A glutamine stands at the end of a row of hydrophobic side chains on one helix of the target, offering hydrogen bonds beside a surface rich in leucine and alanine. The target was an AMP-dependent synthetase/ligase domain-containing protein from Nonomuraea, possibly a single domain of it, and the binder was a helical miniprotein of 94 residues.

Target sequence: MGGRTTHPVTHSGACLPTRPLPSVGAMTGWTEAVLLRAAALGPRVAVTEAAGGATLTYGTLAVRAPLAAQGLRRRGLRPGDPVVVLLRGGCHLPVAGYAVLAAGGVVVSIPGGPAAAGARIMITDRDDADAIAQESNIRQVYSFTGVPGTAGFDSLFGADGPVAPTARLSTARLVAADDVALVAGADLRAYDMVLGAGARLVAAHEPDPAECRRIIAGHGVTLLIDERLRVVPVRAHDRALEANL

Starting binder sequence: MSIQMLLRQVLSEIIEIVTDEELTNAEAAEELEGYNDFLKEYMKNASGQTSPDENKKLLKLIEVMDQAISLLKKNEDASDKLEEIRKIAEELLA

Backbone model:
């Protein structure tokens, strides 16, 4: 069977059908499907940070997340274990989030809540990581920025770890592959809606309305995803802003 | 999923691309370019996961894929490079 669905989903208006993204085999779950698609998308930008312009490609995500997942398993993470992921929105969040998911863990964003009970691992760039860990069962802390007292996240890229089951099937059809979505928070579920579609995510931290307009115009944003995970087309957002004049 | 399983799936996809007679040059170049970027990132961050002999083959594969992609984008004959890609990828999967 020579048919491949590696072309981006497009609609040209010339009556050619948009081809779907590559299908996923029976042995893969949702996270595995996202990571295989990411490998196929390669150099395509997955995330752009509106502040500073940092980017993450799908190819980088496809390598770093599974590699870190093996590291997490080697460091004692078992399927179903909670991992505290306490990161701002941006390029690091999906790498950490998909690493935990690919290792079979559960992503938890609140270190002191009941869902975090029993978590032994935290991934964060916060300067107060030691204080957070002292009030919990957390004994391993990984950081992207080299926070003192933490291990570097890339230390998880070391030697072989056990193979972990990862499968959860979840589909959301609200984002198309050619969308550009502004995400203002650090909610991995919003990231998964965008990245699971192969779209581009623009990450921003608490933008005010004027900053939102600049980001929308500057990055060609087509969708907004709010803190309640609602997908708002830019045209509808523009009408709401005009009405609030 | 392990990075080794993902690498093997990528290598299998590369073989299917380079043996697919129905792909145009532009289609093949686009697909190969995506996977070659993954392989480059693999060598940067994950080369410790594979033996030195496998890493040598992966570096050669990357080189030949870049050459093939360049030829395909120019609509030039890439047949020799595509066959070399297939051979290296099959050796890696063996």
């Amino acid at each position: 069977m020579g048919g491949r669905t590696t072309h981006p989903v497009t609609h040209s208006g010339a009556c050619l059908p948009t081809r779907p993204l590559p299908s996923v085999g029976a042995m893969t779950g949702w996270t595995e499907a996202v990571l295989l698609r990411a490998a196929a998308l390669g150099p395509r930008v997955a995330v752009t940070e509106a502040a500073g312009g940092a980017t993450l490609t799908y190819g980088t995500l496809a390598v770093r997340a599974p590699l870190a997942a093996q590291g997490l398993r080697r460091r004692g993470l078992r399927p179903g274990d909670p991992v505290v992921v306490l990161l701002r929105g941006g390029c690091h969040l999906p790498v950490a989030g998909y690493a935990v998911l690919a290792a079979g863990g559960v992503v938890v964003s609140i270190p002191g809540g009941p869902a975090a009970a029993g978590a032994r691992i935290m991934i964060t760039d916060r300067d107060d990581a030691d204080a957070i860990a002292q009030e919990s069962n957390i004994r391993q802390v990984y950081s992207f920025t080299g926070v003192p007292g933490t291990a570097g996240f890339d230390s998880l890229f070391g030697a072989d770890g056990p193979v972990a089951p990862t499968a959860r099937l979840s589909t959301a059809r609200l984002v198309a592959a050619d969308d550009v979505a502004l995400v203002a928070g650090a909610d991995l579920r919003a990231y998964d809606m965008v990245l699971g579609a192969g779209a581009r995510l623009v990450a921003a931290h608490e933008p005010d309305p004027a900053e939102c307009r600049r980001i929308i115009a500057g990055h060609g944003v087509t969708l907004l995803i709010d803190e309640r995970l609602r997908v708002v087309p830019v045209r509808a957002h523009d009408r709401a802003l005009e009405a609030n004049l | 999923m392990s990075i080794q399983m993902l690498l093997r799936q990528v290598l299998s996809e590369i073989i299917e691309i380079v043996t697919d007679e129905e792909l145009t040059n532009a289609e093949a170049a686009e697909e190969l370019e995506g996977y070659n970027d993954f392989l480059k990132e693999y060598m940067k961050n994950a080369s410790g996961q594979t033996s030195p002999d496998e890493n040598k083959k992966l570096l050669k594969l990357i080189e030949v894929m870049d050459q093939a992609i360049s030829l395909l984008k120019k609509n030039e004959d890439a047949s020799d490079k595509l066959e070399e890609i297939r051979k290296i990828a099959e050796e890696l999967l063996a």

All structures, and every verdict on whether binding rose, fell or held, came from computation rather than measurement.

In the starting model, that glutamine, the target's Gln70, formed hydrogen bonds with the binder's Gln49 and the backbone of its Ile3. The binder's first two helices lay across the target's Leu36, Ala39, Ala62, Val63 and Leu67. Each variant was compared with the parent sequence, meaning the best design at that point.

## Variant 1: L6T

Leu6, in the binder's first helix, rested against the target's Leu36 and Ala62. With threonine there, the binder was far less likely to bind, by the model. No reliable bound arrangement emerged. Threonine is shorter and partly polar, so it probably could not fill this hydrophobic space.

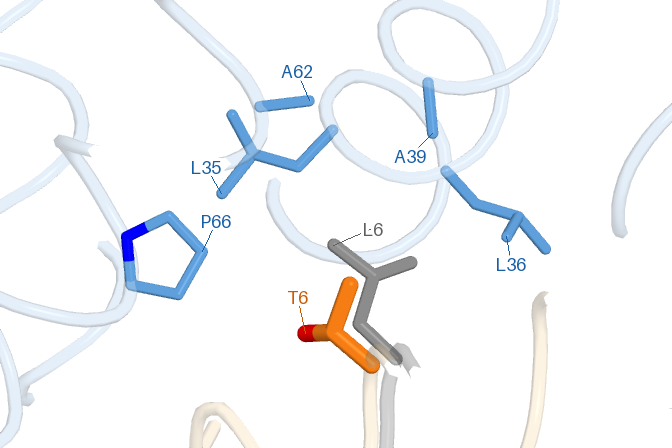
L6T beside the target's Leu36 and Ala62, with the old side chain gray, the new one orange and target residues blue. These views use one predicted model apiece and draw its polar contacts as dashes; the text goes by what most predictions agree on, which may be fewer bonds.

## Variant 2: M1H

The binder's N-terminal Met1 touched the target's Glu32 and made a backbone-to-backbone hydrogen bond with Ala164. Histidine was predicted to be harmful. His1 lay instead against the target's Pro162 and Val163, with a backbone hydrogen bond to Gln70. The shift suggests that a polar ring could not settle where the flexible, nonpolar methionine had.

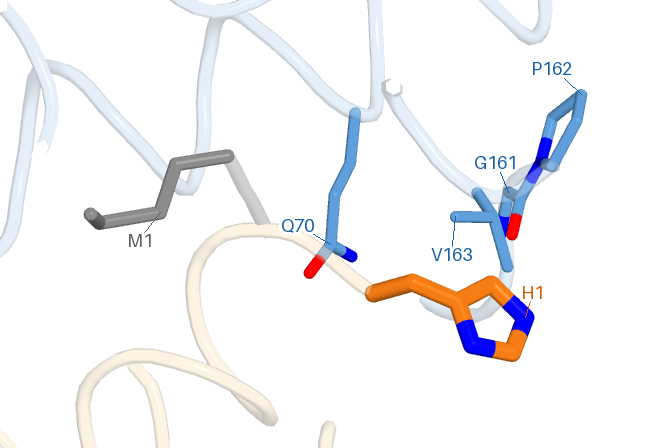
M1H near the target's Gln70, Pro162 and Val163, with the old binder laid onto the new pose.

## Variant 3: E31L

Glu31, in the binder's second helix, had no stable contact with the target. Leucine was predicted to be tolerated, and the parent sequence was kept. Leu31 found no partner either, so the added hydrophobic surface apparently had nothing to cover.

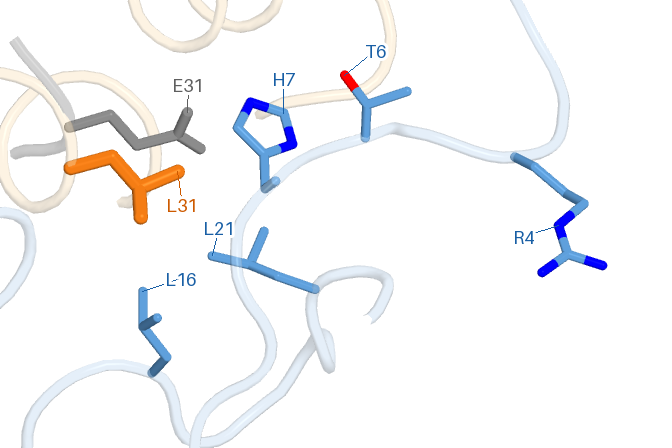
E31L with the target's Arg4, His7, Leu16 and Leu21.

## Variant 4: I17E

Ile17, in the binder's first helix, likewise made no lasting contact with the target. The modelled interaction stayed about the same with glutamate, and the substitution was not retained. Glu17 also remained unengaged, while the binder's Tyr35 lost its contact with the target's Ala39 at no evident cost.

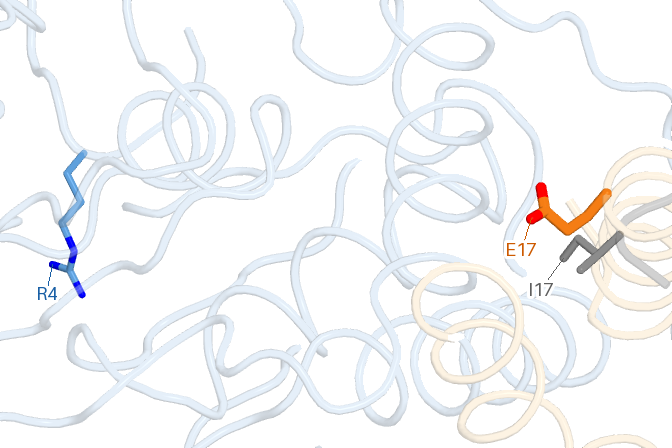
I17E with the target's Arg4.

## Variant 5: I17R

The same unengaged Ile17 was next replaced by arginine. This was predicted to be severely damaging, and the model could no longer place the binder with confidence. The contacts do not explain it. Since glutamate was tolerated, loss of the isoleucine seems an unlikely cause; repulsion from the target's nearby Arg4 is one possibility.

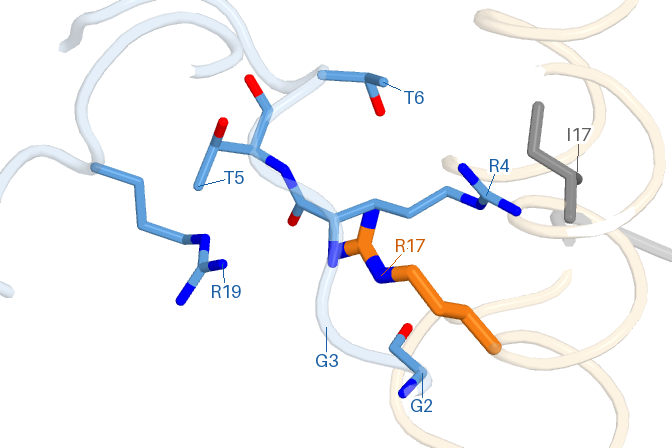
I17R near the target's Arg4 and Arg19, with the variant laid onto the earlier design's pose.

## Variant 6: K74N

Lys74 sat in the binder's third helix, without a steady partner on the target. Asparagine was predicted to be harmless but brought no gain, so lysine stayed. Asn74 was equally remote from the interface, which probably explains why the lost charge mattered little.

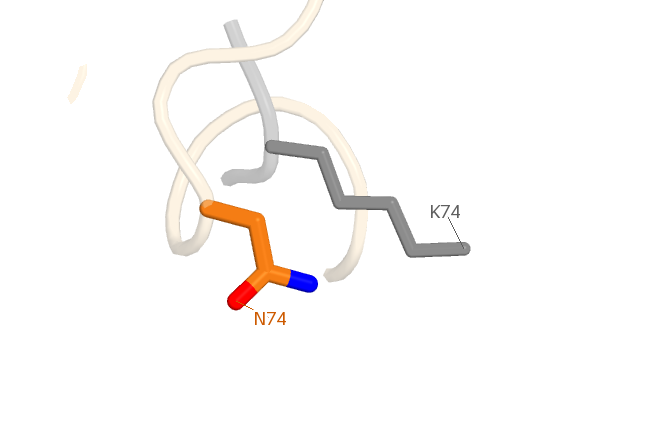
K74N, with no target residue close enough to be drawn.

## Variant 7: V10K

Valine at position 10 of the binder's first helix only grazed the target's Ala39. Lysine made binding much less likely, by the model, and no dependable complex was obtained. Although the original contact was light, a long, charged side chain would presumably be hard to accommodate so close to the target's nonpolar Leu36 and Ala39.

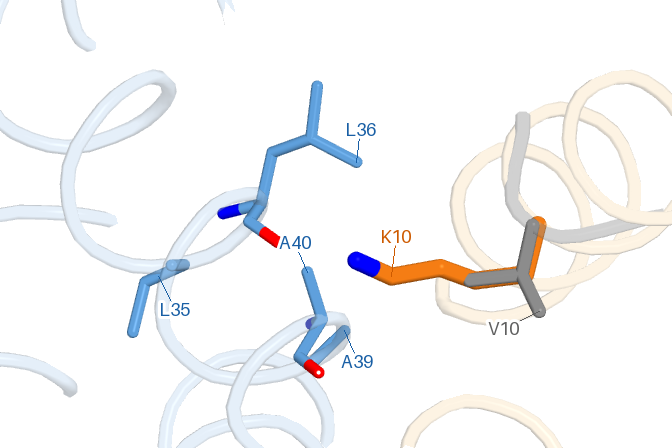
V10K near the target's Leu35, Leu36, Ala39 and Ala40, with the variant laid onto the earlier design's pose.

## Variant 8: E13D

Glu13, one turn further along that helix, had no persistent contact with the target. Shortening it to aspartate left predicted binding essentially unchanged, and the parent sequence stood. Asp13 just brushed the target's Leu36. The charge was preserved and the new contact marginal, which may be why little changed.

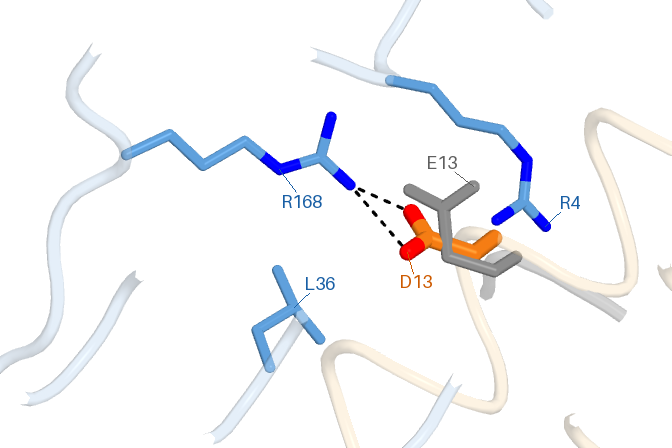
E13D with the target's Arg4, Leu36 and Arg168.

## Variant 9: E16Y

Glu16, also in the binder's first helix, held no steady contact with the target. With tyrosine, the modelled interaction became weaker. Tyr16 made no stable contact either, leaving the result unexplained, though a distant attraction between the glutamate and the target's Arg4 may have been lost.

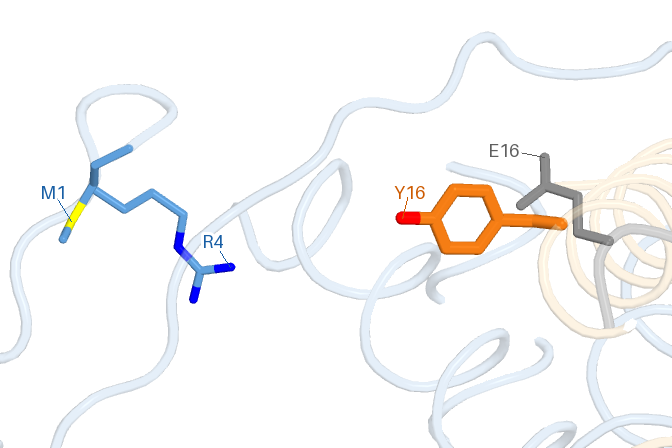
E16Y with the target's Met1 and Arg4.

## Variant 10: M1D

The binder's Met1, which lay against the target's Glu32 and bonded to the backbone of Ala164, was changed to aspartate. The substitution was predicted to be very harmful, and no trustworthy pose remained. Both polar replacements had fared worse than methionine, suggesting a preference for a nonpolar chain. Aspartate may have paid a further price for bringing negative charge toward Glu32.

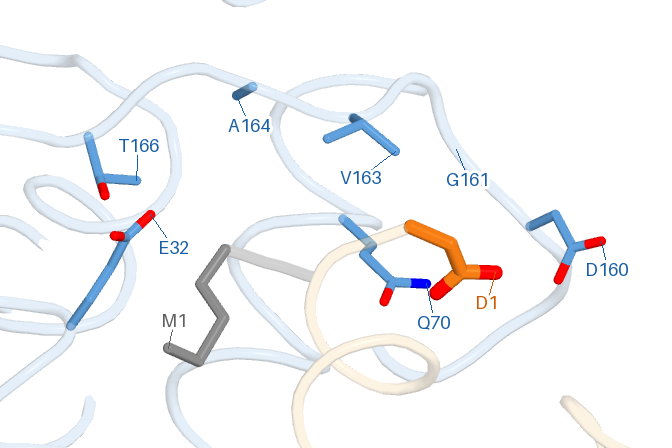
M1D near the target's Glu32, Asp160 and Ala164, with the variant laid onto the earlier design's pose.

## Variant 11: E33L

Glu33, in the binder's second helix, made only glancing contact with the target's Pro43. Leucine was predicted to be advantageous, and E33L entered the parent sequence. Leu33 touched Pro43 just as lightly, so the contacts offer no explanation. Removing a charge or steadying the binder's helix might have contributed.

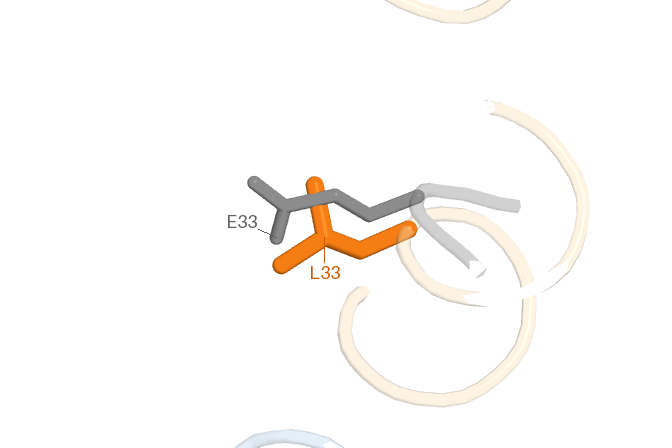
E33L, with no target residue close enough to be drawn.

## Variant 12: N45V

Asn45, further along the binder's second helix, skimmed the target's Val63, Arg64 and Leu67. With valine the modelled interaction grew stronger, and N45V was carried forward alongside E33L.

Val45 nestled against Arg64 and Leu67. The binder's Glu41 also gained a salt bridge to Arg64 while losing a hydrogen bond to the target's Thr60. A nonpolar side chain probably suited the leucine and the hydrocarbon stem of the arginine better than an amide did.

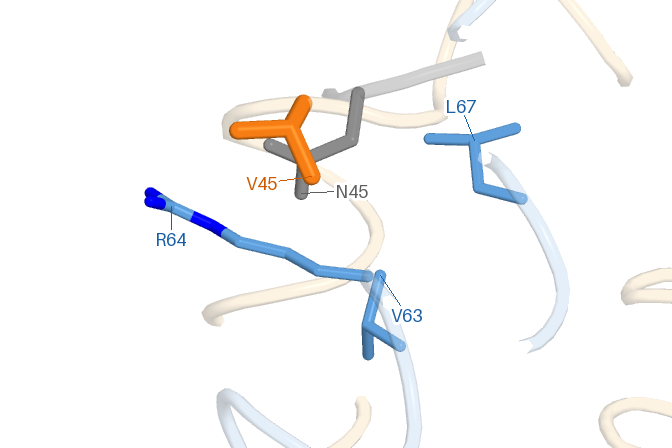
N45V with the target's Val63, Arg64 and Leu67.

## Variant 13: G34L

Gly34, in the binder's second helix, lay in light contact with the target's stretch from Ala39 to Pro43. The leucine variant was far less likely to bind, by the model, and was set aside. Leu34 did press against the target's Leu41 and Pro43, but its bulk probably hindered the close approach that glycine allowed.

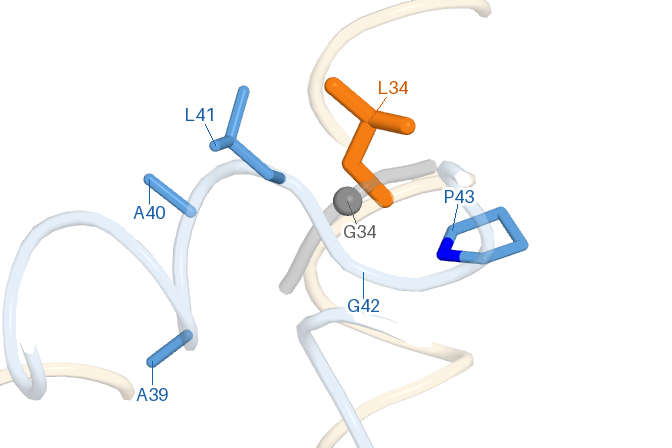
G34L with the target's Ala39, Ala40, Leu41, Gly42 and Pro43.

## Variant 14: D37Y

Asp37, a turn beyond the binder's Gly34, leaned on the target's Gly42 and Pro43. Tyrosine was predicted to be helpful, and D37Y joined the parent sequence.

Tyr37 kept those contacts, extended to the target's Thr57 and Gly59, and formed a hydrogen bond with Thr57. A flat ring with a polar tip plausibly suited this surface of small residues. Nearby, the binder's Glu41 traded its packing against Thr60 for a hydrogen bond to it, and both Glu41 and Val45 lost contact with the target's Arg64.

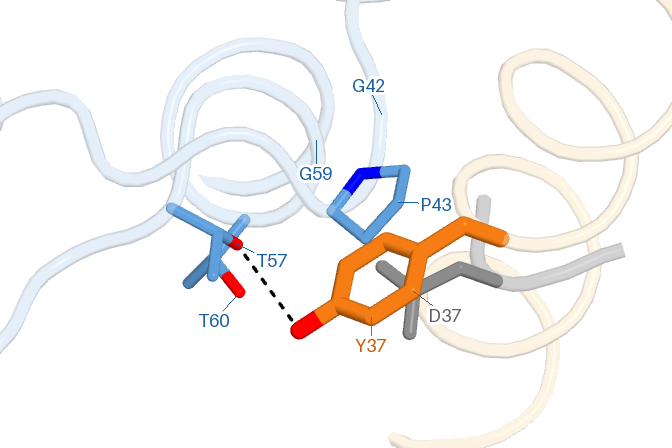
D37Y with the target's Gly42, Pro43, Thr57 and Gly59.

## Variant 15: Y37R

The binder's new Tyr37, spanning the target's Gly42, Pro43, Thr57 and Gly59, was replaced by arginine. The modelled interaction weakened sharply, and tyrosine was kept.

Arg37 held only Gly42 and Pro43, and the binder's Leu6 lost touch with the target's Ala62. The binder's Glu41 and Val45 regained packing against Thr60 and Arg64, respectively, without making up the loss. Neither short aspartate nor long arginine engaged Thr57, suggesting that tyrosine's shape and hydroxyl mattered more than length alone.

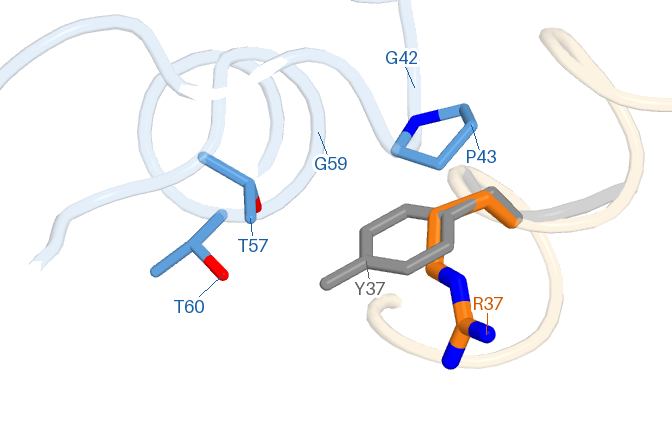
Y37R with the target's Gly42, Pro43, Thr57 and Gly59.

## What the target asks of a binder

The best design carried E33L/D37Y/N45V. By the model, it was far more likely to bind than the starting design, and its interface was predicted with confidence.

Final binder sequence: MSIQMLLRQVLSEIIEIVTDEELTNAEAAEELLGYNYFLKEYMKVASGQTSPDENKKLLKLIEVMDQAISLLKKNEDASDKLEEIRKIAEELLA

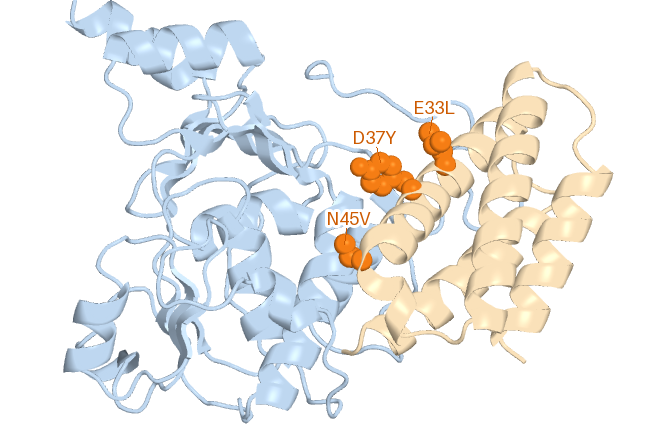
The final complex, with the target pale blue, the binder pale orange and the side chains that differ from the start as orange spheres.

The predictions favored a hydrophobic centre. The binder's Leu6 covered the target's Leu36 and Ala62, supported by Ile3, Tyr35 and Phe38, which were never varied. At the margins, the binder's Ile3 backbone and Gln49 bonded to the target's Gln70, and its Glu41 to Thr60. Methionine was preferred at binder position 1, where it finally lay against the target's Met27, Glu32 and Leu35.

Along the binder's second helix, the predictions favored glycine at 34 for a close fit, tyrosine at 37 to reach the target's Thr57, and nonpolar valine at 45 against Leu67. Leucine at 33 was also preferred, for reasons that remained unclear.

They disfavored a small polar residue at binder position 6, histidine or aspartate at 1, bulk at 34, tyrosine at 16, and positive charge at 10, 17 or 37. Positions 13, 31 and 74 tolerated the substitutions tried, but the results at 16 and 17 showed that a residue without steady contacts could still affect predicted binding.